The target, a RES domain-containing protein, offers a chemically mixed site. Exposed aromatic and aliphatic side chains, many on loops, lie among amides, charged groups and open stretches of backbone. A binder has to cover the greasy parts without stranding polar groups that would otherwise bond with water.

Target sequence: MICYRIAPKKHNDISSALTGLGGLYAMGRWHFIGKPVVYTASSRSLAMLERLVNDTTDILSTNLSVTTIQIPDDLRIKRLVASELPIAWDDHPYINDTQAIGSHWLNSLESAVLQVPSSLCHDEYNFLINPAHPDCNQIKCIDSKDFFYPNRLAIKL

Starting nanobody (VHH): EVQLVESGGGLVQPGGSLRLSCAASGRTFSIYGMGWFRQAPGQEREFVALIKWKDGFTDYSDSAKGRFTISRDNAKNTVYLQMNSLKPEDTGVYFCAAMLPGLENDTYWGQGTQVTVSS

The predicted pose of the binder on its target:
Amino acid sequence: MICYRIAPKKHNDISSALTGLGGLYAMGRWHFIGKPVVYTASSRSLAMLERLVNDTTDILSTNLSVTTIQIPDDLRIKRLVASELPIAWDDHPYINDTQAIGSHWLNSLESAVLQVPSSLCHDEYNFLINPAHPDCNQIKCIDSKDFFYPNRLAIKL
Amino acid sequence: EVQLVESGGGLVQPGGSLRLSCAASGRTFSIYGMGWFRQAPGQEREFVALIKWKDGFTDYSDSAKGRFTISRDNAKNTVYLQMNSLKPEDTGVYFCAAMLPGLENDTYWGQGTQVTVSS
Repeated sequence: MICYRIAPKKHNDISSALTGLGGLYAMGRWHFIGKPVVYTASSRSLAMLERLVNDTTDILSTNLSVTTIQIPDDLRIKRLVASELPIAWDDHPYINDTQAIGSHWLNSLESAVLQVPSSLCHDEYNFLINPAHPDCNQIKCIDSKDFFYPNRLAIKL
Repeated sequence: EVQLVESGGGLVQPGGSLRLSCAASGRTFSIYGMGWFRQAPGQEREFVALIKWKDGFTDYSDSAKGRFTISRDNAKNTVYLQMNSLKPEDTGVYFCAAMLPGLENDTYWGQGTQVTVSS
């Protein structure tokens, strides 16, 4: 399967897109600080929306890239469904309970990939990748291209 | 933007205690959490402790658990790190961090305060 990551270009090329080093210094919806983790989206448009709603307006002028990530079809993926999540799982700012769920998954090494519902588009998914999992060596960043938000977004925002 | 000023570092003997302070100023209304990282010479910066601003939830690295306590004073936009039972391996520059709920580049850093644990 294919998923996508939009991130600052200097940390998001073929060699760096899957390192997950940002998780050492920042937390997210599905992790506490201190472990490498990679956030991806099921589509480029979802990745674009997630950057826009989570980042400052400076993201419109940031040098970004979109990376294409290939996950082998036979790789185990742990899947969370929205009906099994805490009632406020999609709140902003994100809650402790989703961070605990994702951090438990990271620590357990039960799979290289965790599928979660998108907080923006509930029928779409994010795929978290654990760089520390042995199966992560089968996951590939297969493309990296410069990405810029359309100037029409800057005018509207 | 958020400005962070650390204080309270110094030289202390093994087994001693220090209390670090970090005051936040500027656009502080969006802070999701504050915390501490440390960096020994030649090493990468590592997480020590975090406190969330709204509910007071705390998290600690394994090396900090049981010895360090993070606390906050929301009225002063200040976070504290009480460090007890200090060891030589705790030596390093301690950086205050203010975390917004965004992606990895939404963390603001202070200038750091030196903590040295030696006899």

Numbering runs sequentially along each chain and follows no antibody scheme. All structures and effects on binding are computed, not measured, and reflect a prediction model's assessment of the interface. Each variant is made from and compared with the baseline, the best design so far.

## Variant 1: K52Y

With K52Y in CDR2, predicted binding is far weaker. The lysine hydrogen-bonds to target N96 and Q99, whereas the tyrosine variant cannot be placed reliably. A rigid ring may be unable to mimic that flexible amine.

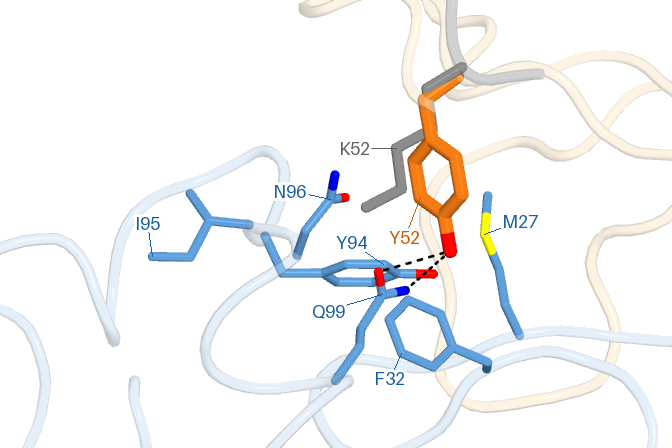
K52Y near target N96 and Q99, with the old side chain gray, the new one orange and target residues blue. Each close-up shows one of several predicted models, with close polar atoms joined by dashes; the description keeps to bonds found in a majority of the models.

## Variant 2: K52G

K52G ranks far lower. Glycine has no side chain to reach target N96 and Q99, and no dependable pose emerges. Excess bulk alone therefore seems not to explain this position's sensitivity.

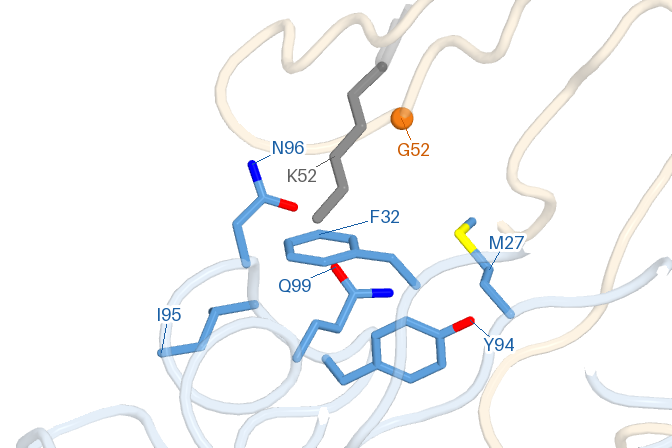
K52G beside target M27, N96 and Q99.

## Variant 3: D55H

The CDR2 substitution D55H underperforms badly in silico. Binder D55 hydrogen-bonds to target N96, a partner it shares with binder K52. Histidine may upset this small network, though its pose is too uncertain to tell.

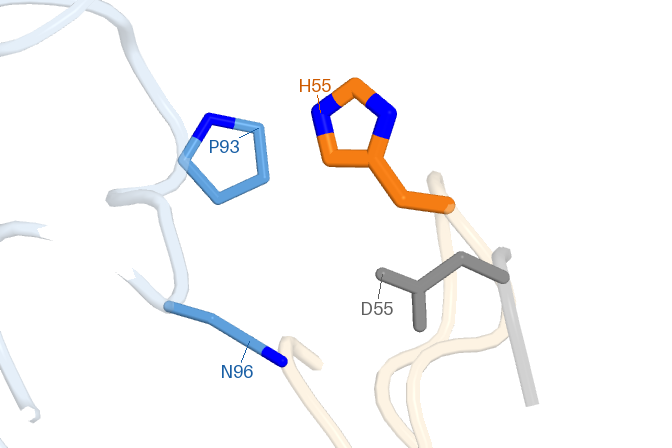
Binder D55H with target P93 and N96.

## Variant 4: G102D

G102D, in CDR3, leaves predicted binding about the same. Glycine's backbone hydrogen bond to target Y94 gives way to faint contact with target N54 and Y94, while binder L100 gains packing on target T56. These changes may cancel, and the starting design remains the baseline.

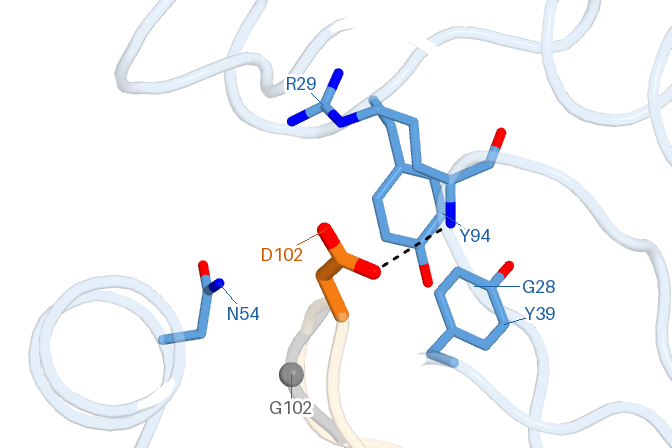
G102D near target N54 and Y94.

## Variant 5: T107N

The modelled interaction gets stronger with T107N in CDR3. Threonine only grazes target Y25 and A26, but asparagine hydrogen-bonds to the Y25 backbone. Its amide extends farther than threonine's hydroxyl, which probably closes the gap. This variant becomes the baseline.

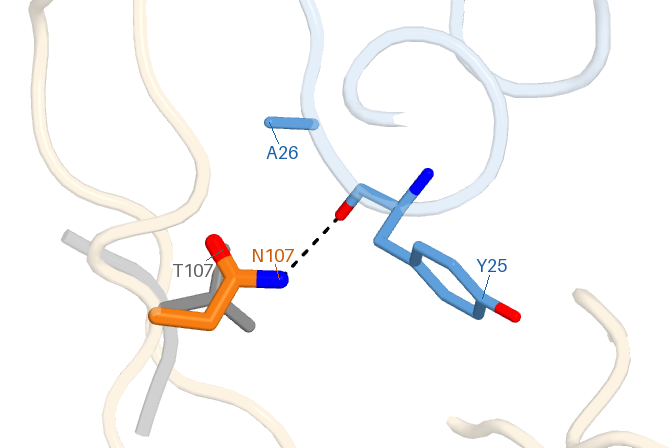
T107N beside target Y25 and A26.

## Variant 6: N107S

N107S ranks lower and is set aside. Serine appears too short to keep the bond to the target Y25 backbone and merely brushes that residue. Binder G102 also loses its backbone bond to target Y94.

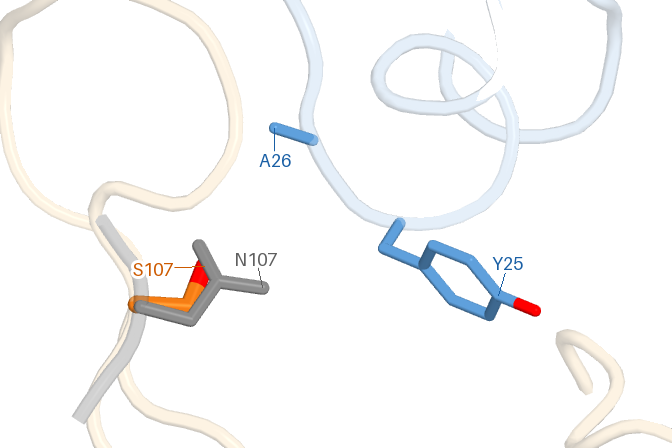
N107S with target Y25 and A26.

## Variant 7: Y32I

In CDR1, Y32I outperforms the baseline in silico. Tyrosine lies against target M27, P93 and Y94 and hydrogen-bonds to Q99 and the Y94 backbone; isoleucine keeps only the packing. Elsewhere, binder L50 and K54 gain contact with target I33 and P93, respectively, while binder G102 loses its bond to target Y94.

A smaller hydrophobic side chain may let the surfaces settle together better, outweighing hydrogen bonds that must compete with water anyway. Y32I is carried forward with T107N.

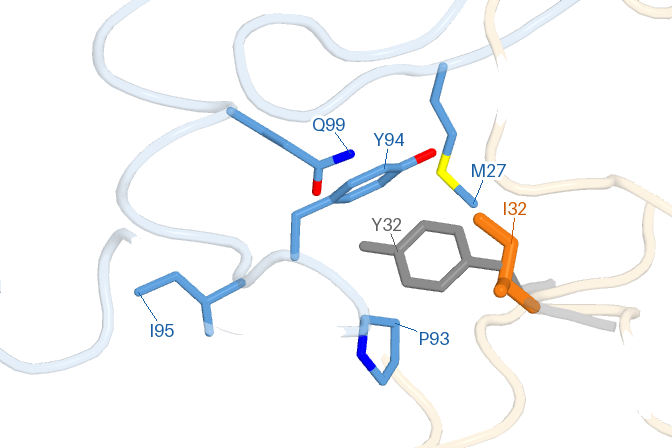
Y32I among target M27, P93, Y94 and Q99.

## Variant 8: F57R

Predicted binding is weaker with F57R in CDR2. Phenylalanine rests on target F32 and N96, while arginine scarcely reaches N96. Binder L50 loses target I33, and binder D55 loses its bond to target N96. New packing of binder P101 on target N54 and binder E104 on target A7 apparently cannot compensate.

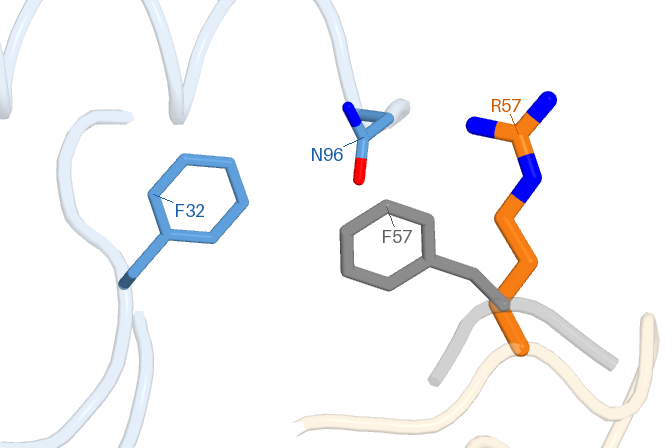
F57R beside target F32 and N96.

## Variant 9: N107R

N107R makes the modelled interaction much weaker. The bond to the target Y25 backbone disappears, and arginine finds no stable partner. Binder K52 gains a bond to the target Y94 backbone and binder P101 meets target N54, to little apparent benefit. Arginine is plausibly too long here, much as serine seems too short.

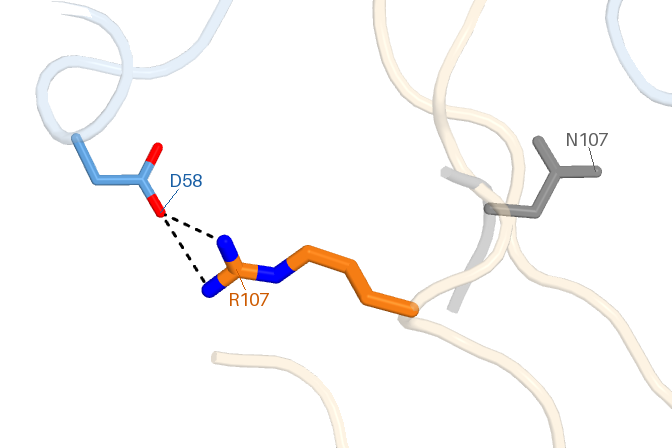
N107R near target D58, with the old binder laid onto the new pose.

## Variant 10: K52R

K52R ranks far below the baseline. Lysine now lies against target M27 as well as bonding to N96 and Q99, but the arginine variant yields no trustworthy pose. Both carry positive charge, so lysine's shape and compact tip probably matter too.

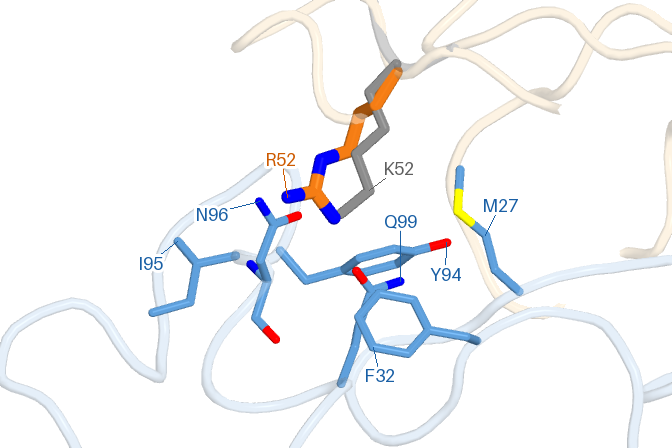
K52R laid onto the earlier design's pose, near target M27, N96 and Q99.

## Variant 11: E104Y

The CDR3 substitution E104Y ranks about level with the baseline and is not kept. Glutamate's salt bridge to target R5 is replaced by packing against target R5 and Y39 and a hydrogen bond to the Y39 backbone. Two different chemistries seem to serve comparably.

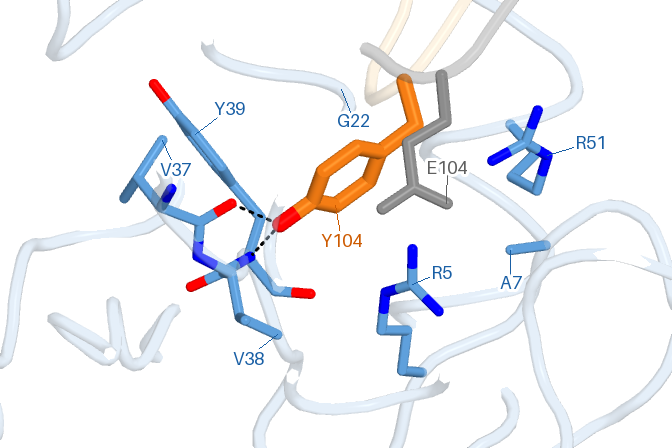
E104Y with target R5, Y39 and R51.

## Variant 12: N105G

Predicted binding is stronger with N105G in CDR3. Asparagine hydrogen-bonds to target D55, whereas glycine only skims target A26, M27 and G28. These contacts do not explain the gain, although glycine's backbone freedom might ease the loop's fit. N105G joins the baseline.

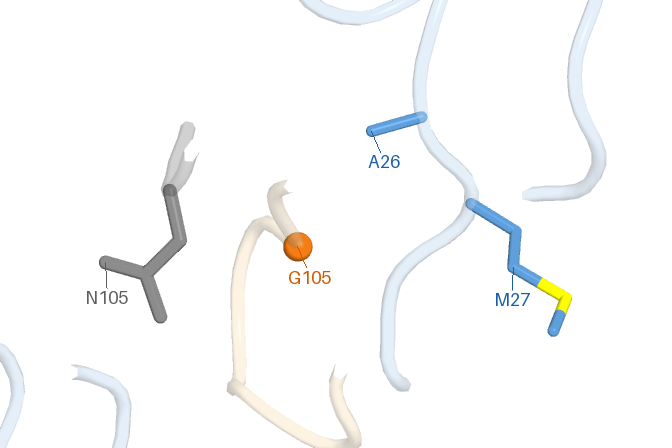
N105G near target A26 and M27, with the old binder laid onto the new pose.

## Variant 13: G102S

G102S underperforms in silico. Glycine lightly contacts target G28, R29, N54 and Y94, and serine sits just as loosely by target A26, M27, R51, N54 and D55. Binder L50 loses its packing on target I33. Since aspartate was tolerated in an earlier baseline, a shifted pose is a safer inference than a strict need for glycine.

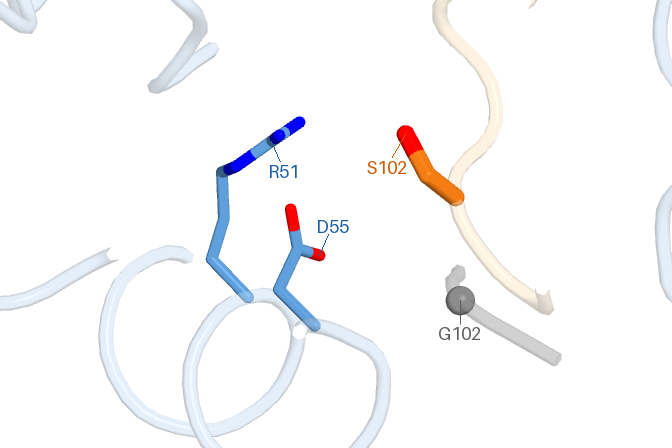
G102S near target R51 and D55, with the old binder laid onto the new pose.

## Variant 14: F57L

The modelled interaction weakens with F57L. Leucine retains contact with target N96 but loses target F32, as arginine did. Together these variants suggest that contact between the aromatic rings matters, and that hydrophobicity alone is insufficient.

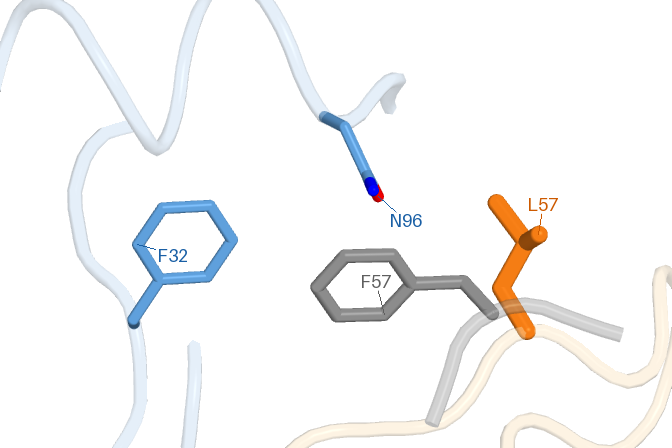
F57L beside target F32 and N96.

## Variant 15: L103I

L103I, in CDR3, makes little difference to predicted binding. Leucine, which began against target R51 and D55, now nestles among target R29, Y39, E50 and N126, with a backbone-to-backbone bond to R29. Isoleucine keeps all of this except the packing on R29, and the binder G102 backbone gains a bond to target N54. The isomers look interchangeable, and leucine stays.

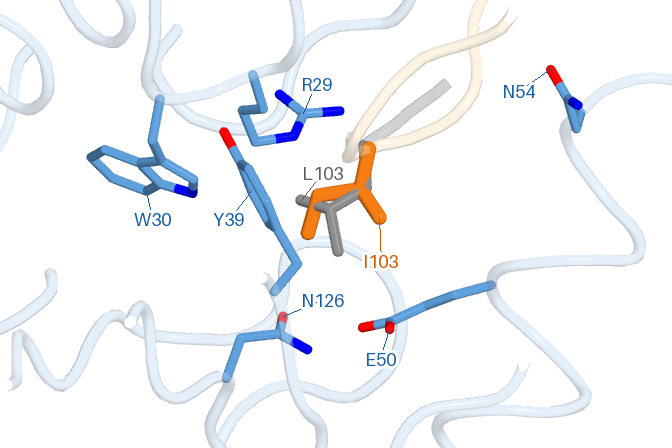
L103I among target R29, Y39, E50 and N126.

## Variant 16: L103Y

L103Y performs about the same in silico and is not adopted. Tyrosine leaves leucine's partners for target P8, D55 and I59, with a backbone bond to that aspartate. The binder P101 backbone also bonds to target Y94. The loop may have another, similarly favorable arrangement.

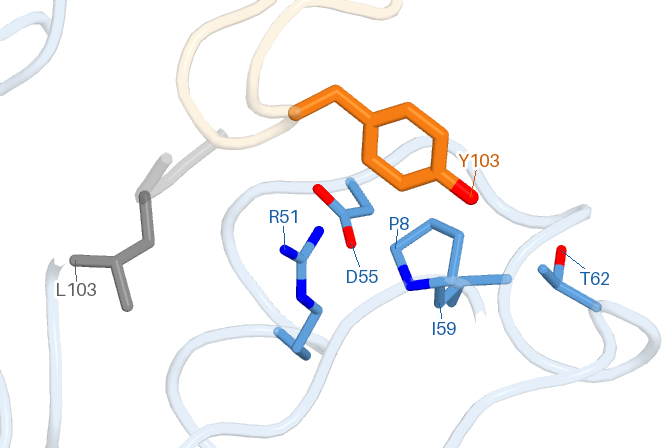
L103Y near target P8, D55 and I59, with the old binder laid onto the new pose.

## Variant 17: K52V

Predicted binding is much weaker with K52V. No reliable pose is found, but short, nonpolar valine presumably cannot replace a lysine that passes target M27 to bond with N96 and Q99.

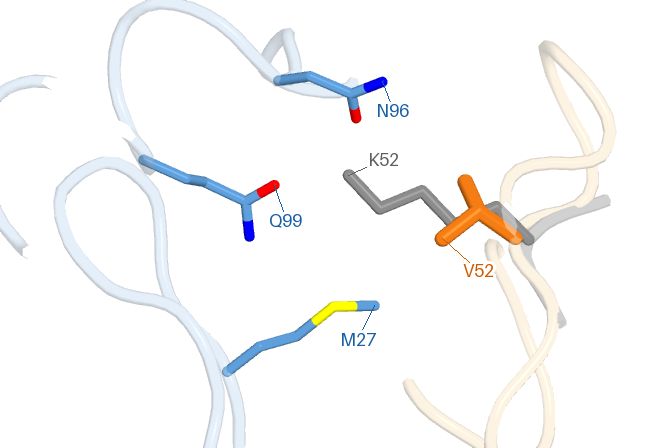
K52V laid onto the earlier design's pose, beside target M27, N96 and Q99.

## Variant 18: P101Q

With P101Q in CDR3, the ranking is essentially unchanged. Proline rests against target H92; glutamine hydrogen-bonds to it and contacts both H92 and P93. Binder S30 and W109 also gain packing on target D55 and Y25, respectively. The added contacts bring no evident advantage, so proline stays.

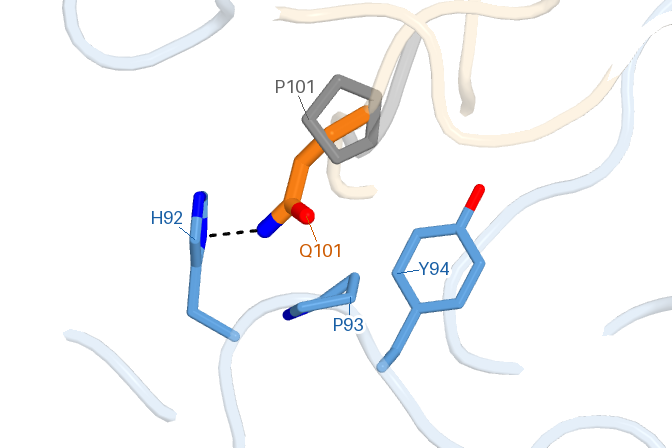
P101Q with target H92, P93 and Y94.

## The resulting design

The best design carries Y32I, N105G and T107N. It ranks far higher than the start, and its interface is predicted with confidence.

Final sequence: EVQLVESGGGLVQPGGSLRLSCAASGRTFSIIGMGWFRQAPGQEREFVALIKWKDGFTDYSDSAKGRFTISRDNAKNTVYLQMNSLKPEDTGVYFCAAMLPGLEGDNYWGQGTQVTVSS

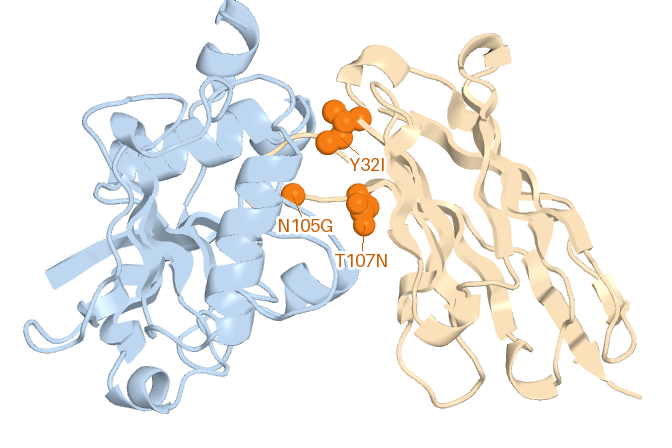
The final complex, with the target pale blue, the binder pale orange and side chains that differ from the start as orange spheres.

## What this target wants from a binder

The predictions most clearly favor lysine at binder position 52, reaching target N96 and Q99; tyrosine, glycine, arginine and valine all rank far lower. Nearby, they favor phenylalanine at 57 against target F32, over leucine or arginine, and aspartate over histidine at binder position 55.

Hydrophobic side chains cover the target's loops in the model. Isoleucine is preferred to tyrosine at binder position 32, against target M27, P93 and Y94. Binder F37, F47, L50 and M99 together cover target Y25, M27 and I33, though no variant tests them.

In CDR3, the predictions favor asparagine at 107 for its bond to the target Y25 backbone, and glycine at 105. Binder positions 101, 103 and 104 make contacts but tolerate the alternatives tried. Serine at 102 or 107 is disfavored, and arginine at 107 especially so. Hydrogen bonds are not worth pursuing for their own sake: two of the three retained substitutions give some up, yet predicted binding is stronger.